The target is a mannose-6-phosphate isomerase-like protein (cupin superfamily) from Alphaproteobacteria.

Target sequence: MRLLLALAGGSLAHFELPAGAVSHAVTHRTVEELWYVVAGAARLWRRAGSEERIEPLAPGTAVTIPLGTAFQFRAEGDEPFAFVAVTMPPWPGADEAVAVEGPWTATVSAGR

Starting minibinder sequence: QGKQIGTGPFQMMTITPEELAAAIEEAREEFERRKERGELTEEEEEEEEERFLILYLFLAVVRALEKNPKFFFQ

Backbone model:
């Protein structure tokens, strides 16, 4: 995750996952997110309470990550997967992401 | 939340940057109506203004990437 800018109401970030890579499965302590997918394709797993979904992502897809949502995503195809996100409130640092069990084995060494 | 970009626990949609802009503007208009009705404390109004500022910046970045998808890459 690359933090671009922050204001009092939130942070703006860009995230890129290498082709075929799988993110860590996490939940956030304090932030909610809004994503806009700008490149590549992915599958997104989300769970909140008894609700659980796996859905495809493509450029032009907007996504919500409500506070307390467990999520994981994996890049599909031969291209990197990328999106722009806002966090609200601002991203507070490395302790924000809490590891959870997800449907896939993560292949990245850092980030979420 | 003051923005009207979807409801419920999980939302996802295919949306153009123009449609995203319209959704943010609708949320802004609802926020203004709540202010006029006195439904917000001063602190809540200030927090919502700050949230809208980051949403406007988000929209600006989305529009920039639509025109130049490699804008943030080197």

All structures and binding effects described here come from prediction, not from laboratory measurement.

Applied to the starting binder, Gly2→Pro/Leu53→Glu/Val62→Leu is predicted to favor binding. In the second helix, the longer Leu62 keeps valine's contact with target Tyr36 and also reaches target Val84. Position 2 has no steady contact before or after, and position 53 only grazes target Leu7. Fuller hydrophobic packing may help, but no single substitution can be credited. This mutant becomes the current lead.

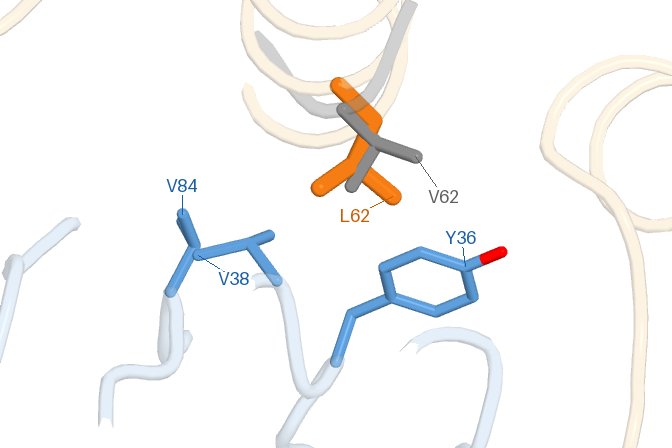
Val62→Leu near target Tyr36, Val38 and Val84, with the old side chain in gray, the new one in orange and target residues in blue. Only one of the repeated predictions is pictured each time, with dashes for its possible hydrogen bonds; the description keeps to bonds found in a majority of the models.

The Phe10→Tyr/Phe58→Pro mutant is modelled to engage the target far less strongly than the current lead, and no reliable bound structure emerges. In the lead, Phe10 on the second strand rests against target residues including Arg46, Arg47 and Ala48, while Phe58 covers target Leu12, Leu34, Tyr36, Val84 and Val86. Proline removes that ring and probably distorts the second helix, although the two substitutions are not separated.

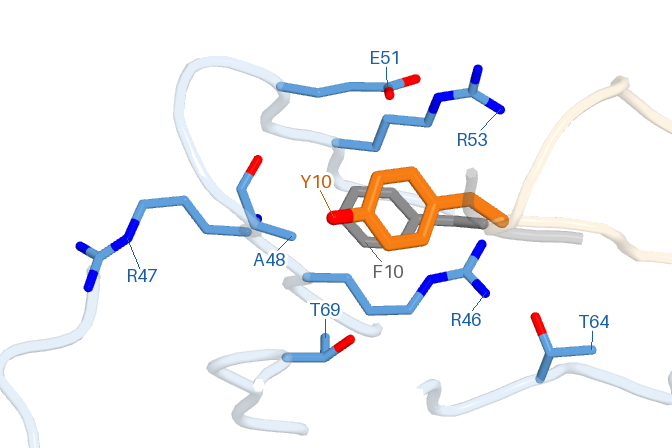
Phe10→Tyr near target Arg46, Arg47, Ala48 and Arg53.

Predicted binding drops sharply given Arg51→Glu/Phe52→Pro/Ile54→Leu, and the model cannot place the binder with confidence. The lead's Arg51 forms a salt bridge with target Glu32, which glutamate would be expected to repel. Phe52 has no steady contact, but proline could break its helix, and leucine may fit poorly where Ile54 meets target Leu7, Val86 and Met88. Any of these could contribute.

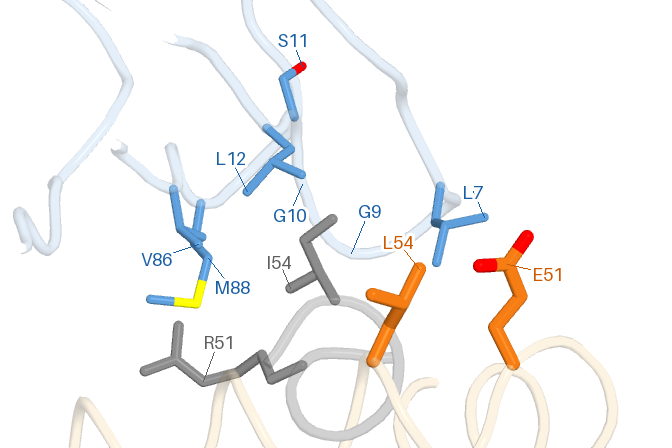
Ile54→Leu and Arg51→Glu, superimposed on the earlier design's pose, near target Leu7, Val86 and Met88.

Applied to the current lead, Phe10→His is predicted to be binding-neutral. The smaller, more polar ring stays against target Arg46, Arg47 and Ala48 but loses Glu51, Arg53 and Thr69, suggesting that those contacts add little. The lead is unchanged.

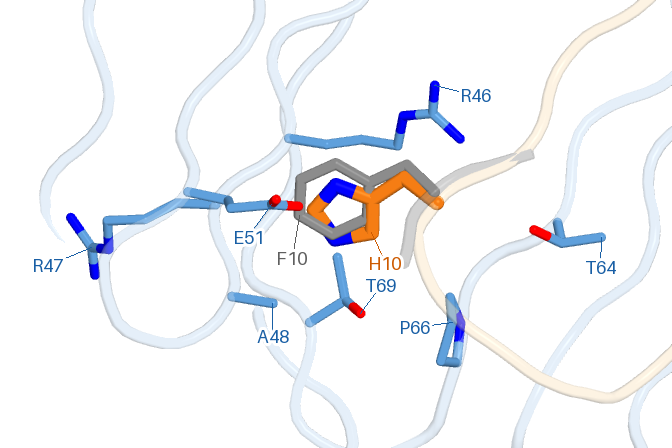
Phe10→His near target Arg46, Arg47, Ala48 and Glu51.

The Gln11→Thr mutant is computed to engage the target about as strongly as the current lead. Both residues hydrogen-bond through the backbone to target Arg46 and Thr64. Threonine trades packing against Thr64 for another hydrogen bond to it, so the preserved strand pairing seems to matter more than the side chain. The substitution is not kept.

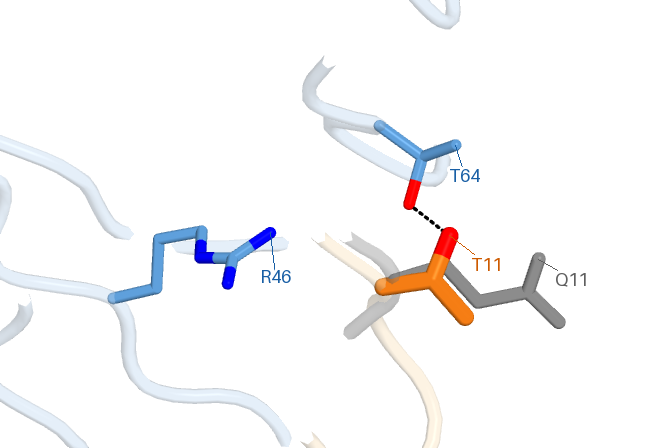
Gln11→Thr beside target Arg46 and Thr64.

Modelled binding stays level given Met13→Phe/Leu55→Ile. Position 13 pairs with target Ala62 through the backbone, which the aromatic ring leaves intact. In the second helix, Leu55 only brushes target Leu34, whereas isoleucine lies against target Met88. This brings no evident net benefit, and neither substitution is retained.

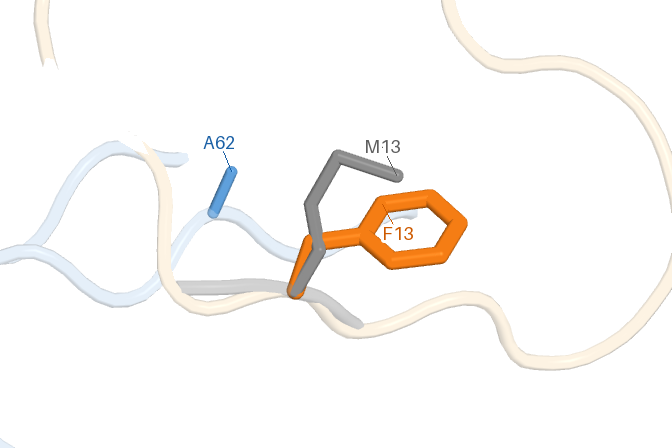
Met13→Phe beside target Ala62.

Applied to the current lead, Phe72→Leu is expected to favor binding. In the binder's C-terminal loop, phenylalanine touches target Leu4, His14 and Val84. Leucine keeps the first two and gains a backbone hydrogen bond to target Arg2. A smaller side chain may let the loop settle more easily, but the starting binder makes that bond with phenylalanine, so the contacts offer only a partial explanation. This mutant becomes the current lead.

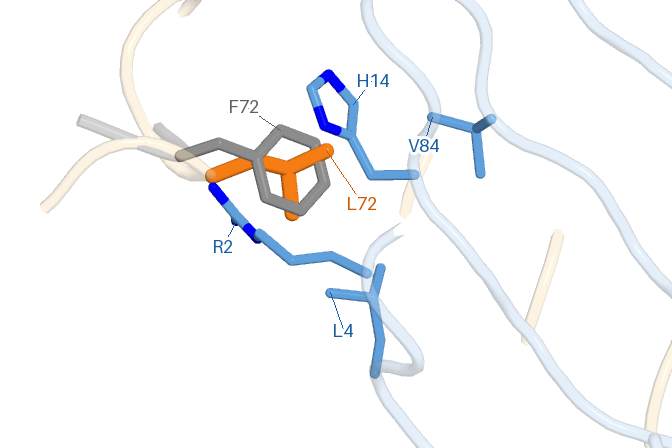
Phe72→Leu near target Arg2, Leu4, His14 and Val84.

The Ile15→Val/Phe58→Trp/Leu72→Gly mutant is predicted to engage the target much less strongly than the current lead, with no dependable binding pose. The lead's Ile15, just after the second strand, makes backbone hydrogen bonds to target Tyr36 and Gly60, which valine could preserve. Tryptophan may be too large for the hydrophobic site around Phe58, and glycine removes the side chain that meets target Leu4 and His14. The cause is not isolated.

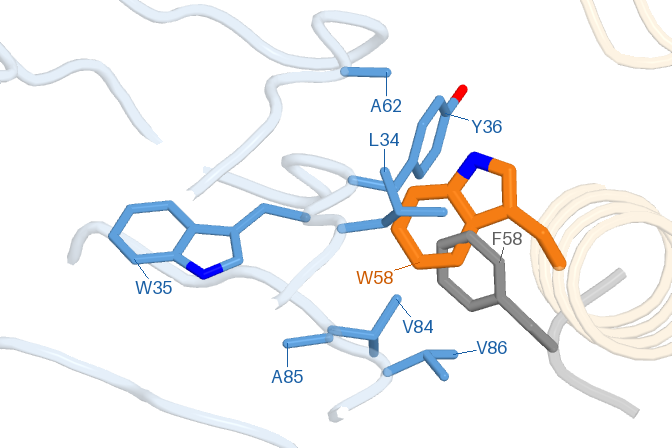
Phe58→Trp among target Leu34, Tyr36, Val84 and Val86.

Computed binding stays level given Met12→Leu. From the second strand, both side chains contact target Glu55, Leu57, Thr61 and Val63, consistent with a site that accepts either medium-sized hydrophobic residue. Methionine remains in the lead.

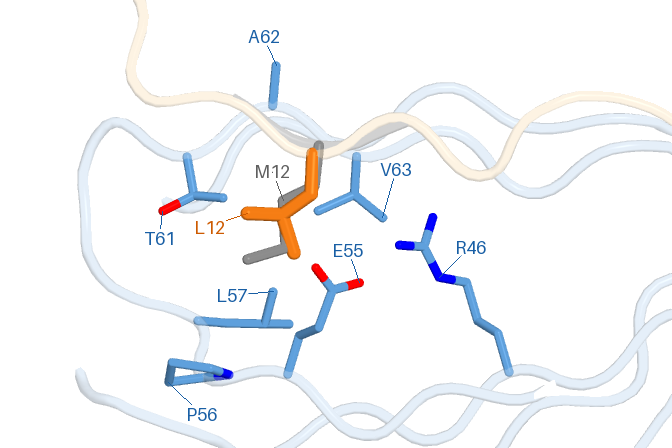
Met12→Leu near target Glu55, Leu57, Thr61 and Val63.

Applied to the current lead, Phe10→Val/Leu62→Ile/Phe73→Ser is modelled as binding-neutral. Val10 retains only target Arg46, Arg53 and Pro66, Ile62 keeps target Tyr36 but loses Val84, and Ser73 gives up phenylalanine's contact with target His14. New contacts, including binder Val61 against target Val84, may compensate, or the lost ones may be dispensable. The mutant is not carried forward.

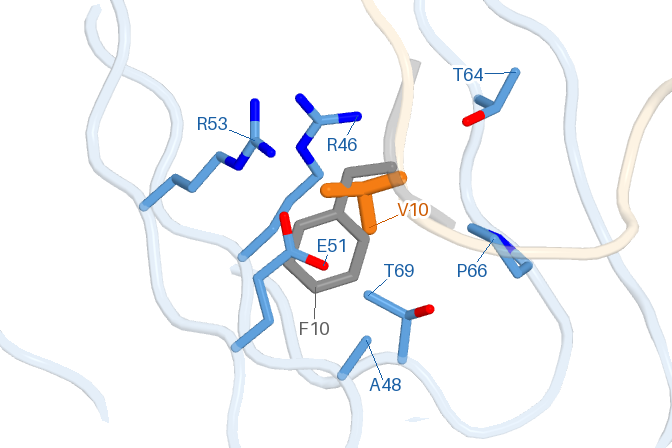
Phe10→Val near target Arg46, Arg53 and Pro66.

The Phe10→Gly/Glu50→Asp mutant is predicted to engage the target more strongly than the current lead. Glycine gives up nearly all of the ring's contacts, but binder Pro9 now lies against target Arg46 and Arg47, and the backbone of binder Thr7 hydrogen-bonds to target Arg53. Asp50, in the second helix, touches target Ala8 as glutamate does. Glycine's small size and flexibility may let the preceding loop approach the target, although a contribution from Asp50 cannot be excluded. Both substitutions enter the lead.

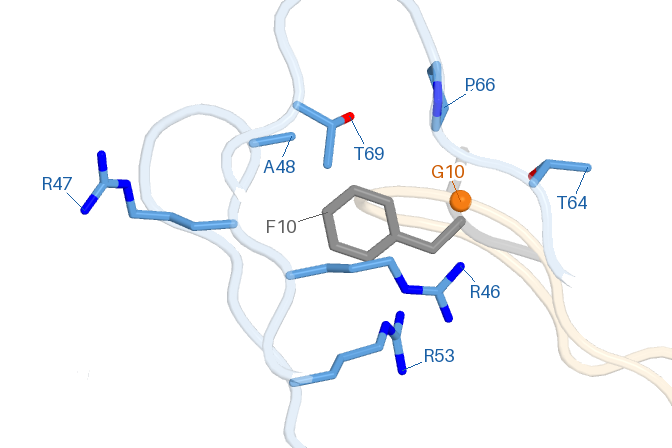
Phe10→Gly near target Arg46, Arg47 and Arg53.

Predicted binding holds steady given Phe73→Thr. The small polar residue loses the ring's contact with target His14, as serine does, suggesting that this loop position contributes little. The hydrogen bond from binder Thr7 to target Arg53 also disappears without evident cost. Phe73 is retained.

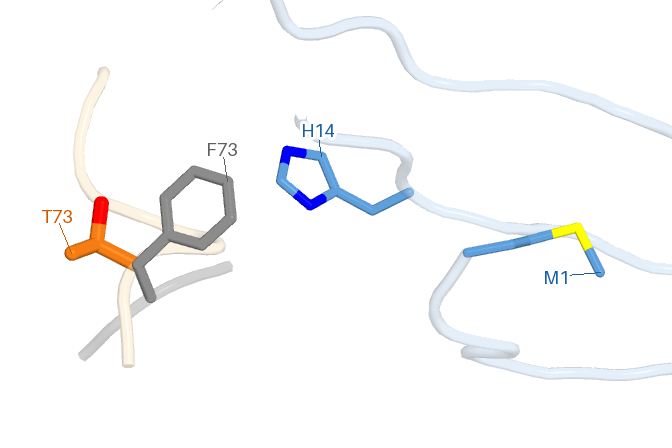
Phe73→Thr near target Met1 and His14.

Applied to the current lead, Leu62→Val is computed to be binding-neutral. This reversion keeps target Tyr36 and loses Val84, while binder Leu65 gains contact with target Val38. Reaching Val84 from position 62 thus appears optional, which casts doubt on Leu62 as the source of the first mutant's gain. Leucine stays.

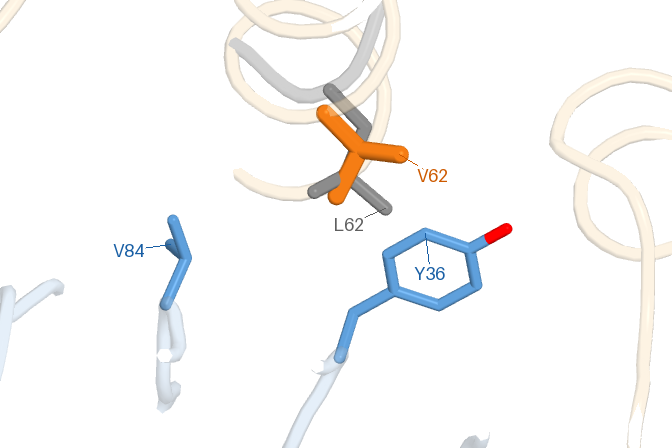
Leu62→Val beside target Tyr36 and Val84.

The Ile15→Val mutant is expected to engage the target about as strongly as the current lead. Valine preserves the backbone hydrogen bonds to target Tyr36 and Gly60 and also rests against Tyr36. This tolerance points to Trp58, Gly72 or both as the likelier problem in the earlier triple mutant. The lead keeps Ile15.

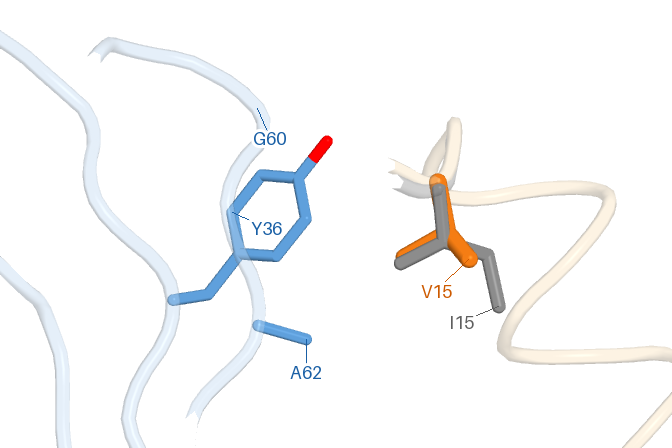
Ile15→Val near target Tyr36, Gly60 and Ala62.

Modelled binding stays level given Met12→Leu, now in the lead carrying Gly10 and Asp50. Leucine again reproduces methionine's contacts with target Glu55, Leu57, Thr61 and Val63, so the two appear interchangeable in both backgrounds. The lead is unchanged.

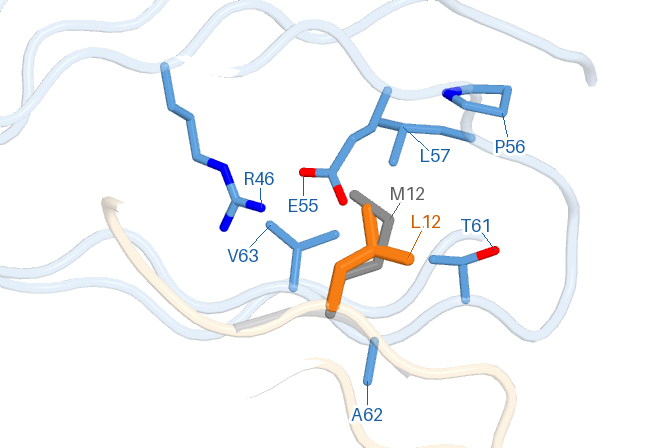
Met12→Leu beside target Glu55, Leu57, Thr61 and Val63.

Applied to the current lead, Leu62→Ser is predicted to disfavor binding. Serine still touches target Tyr36 but not Val84. Because valine loses the same contact without penalty, the likelier cause is a small polar side chain on a hydrophobic surface, perhaps combined with a less stable helix. The substitution is discarded.

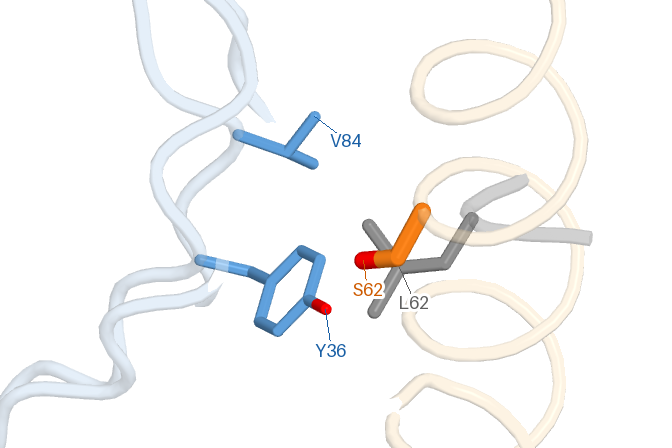
Leu62→Ser beside target Tyr36 and Val84.

The best design carries Gly2→Pro/Phe10→Gly/Glu50→Asp/Leu53→Glu/Val62→Leu/Phe72→Leu. It has a confidently modelled interface and is predicted to bind far better than the starting binder.

Final sequence: QPKQIGTGPGQMMTITPEELAAAIEEAREEFERRKERGELTEEEEEEEEDRFEILYLFLAVLRALEKNPKFLFQ

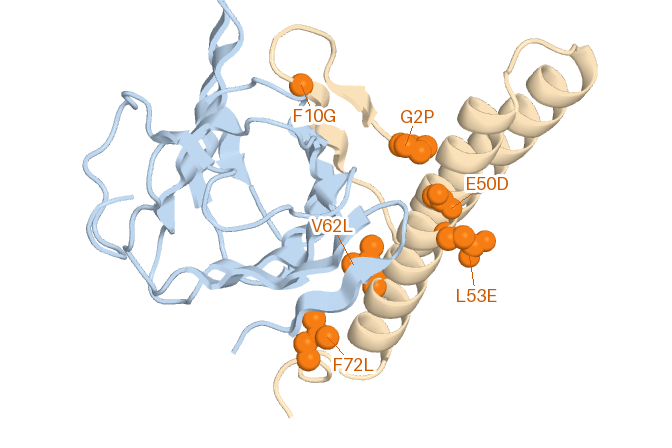
The final complex, with the target in pale blue, the binder in pale orange and side chains that differ from the start as orange spheres.

The predictions favor a binder that combines backbone pairing with a hydrophobic helix face. Binder positions 11, 13 and 15 pair with target Thr64, Ala62 and Gly60 and tolerate the side-chain changes tried, while position 12 accepts methionine or leucine. Position 10 needs no aromatic ring, and the best design has glycine there, alongside Asp50.

On the helix, binder Ile54, Leu57 and Phe58 cover the target's hydrophobic strands around Leu7, Leu12, Val84 and Val86, and binder Arg51 pairs with target Glu32. Position 62 favors an aliphatic residue over serine against target Tyr36. In the C-terminal loop, leucine is preferred to phenylalanine at 72, whereas 73 is permissive. Helix prolines, charge reversal at 51, leucine at 54, tryptophan at 58 and glycine at 72 are best avoided, with the caveat that each appears only in combination with other substitutions.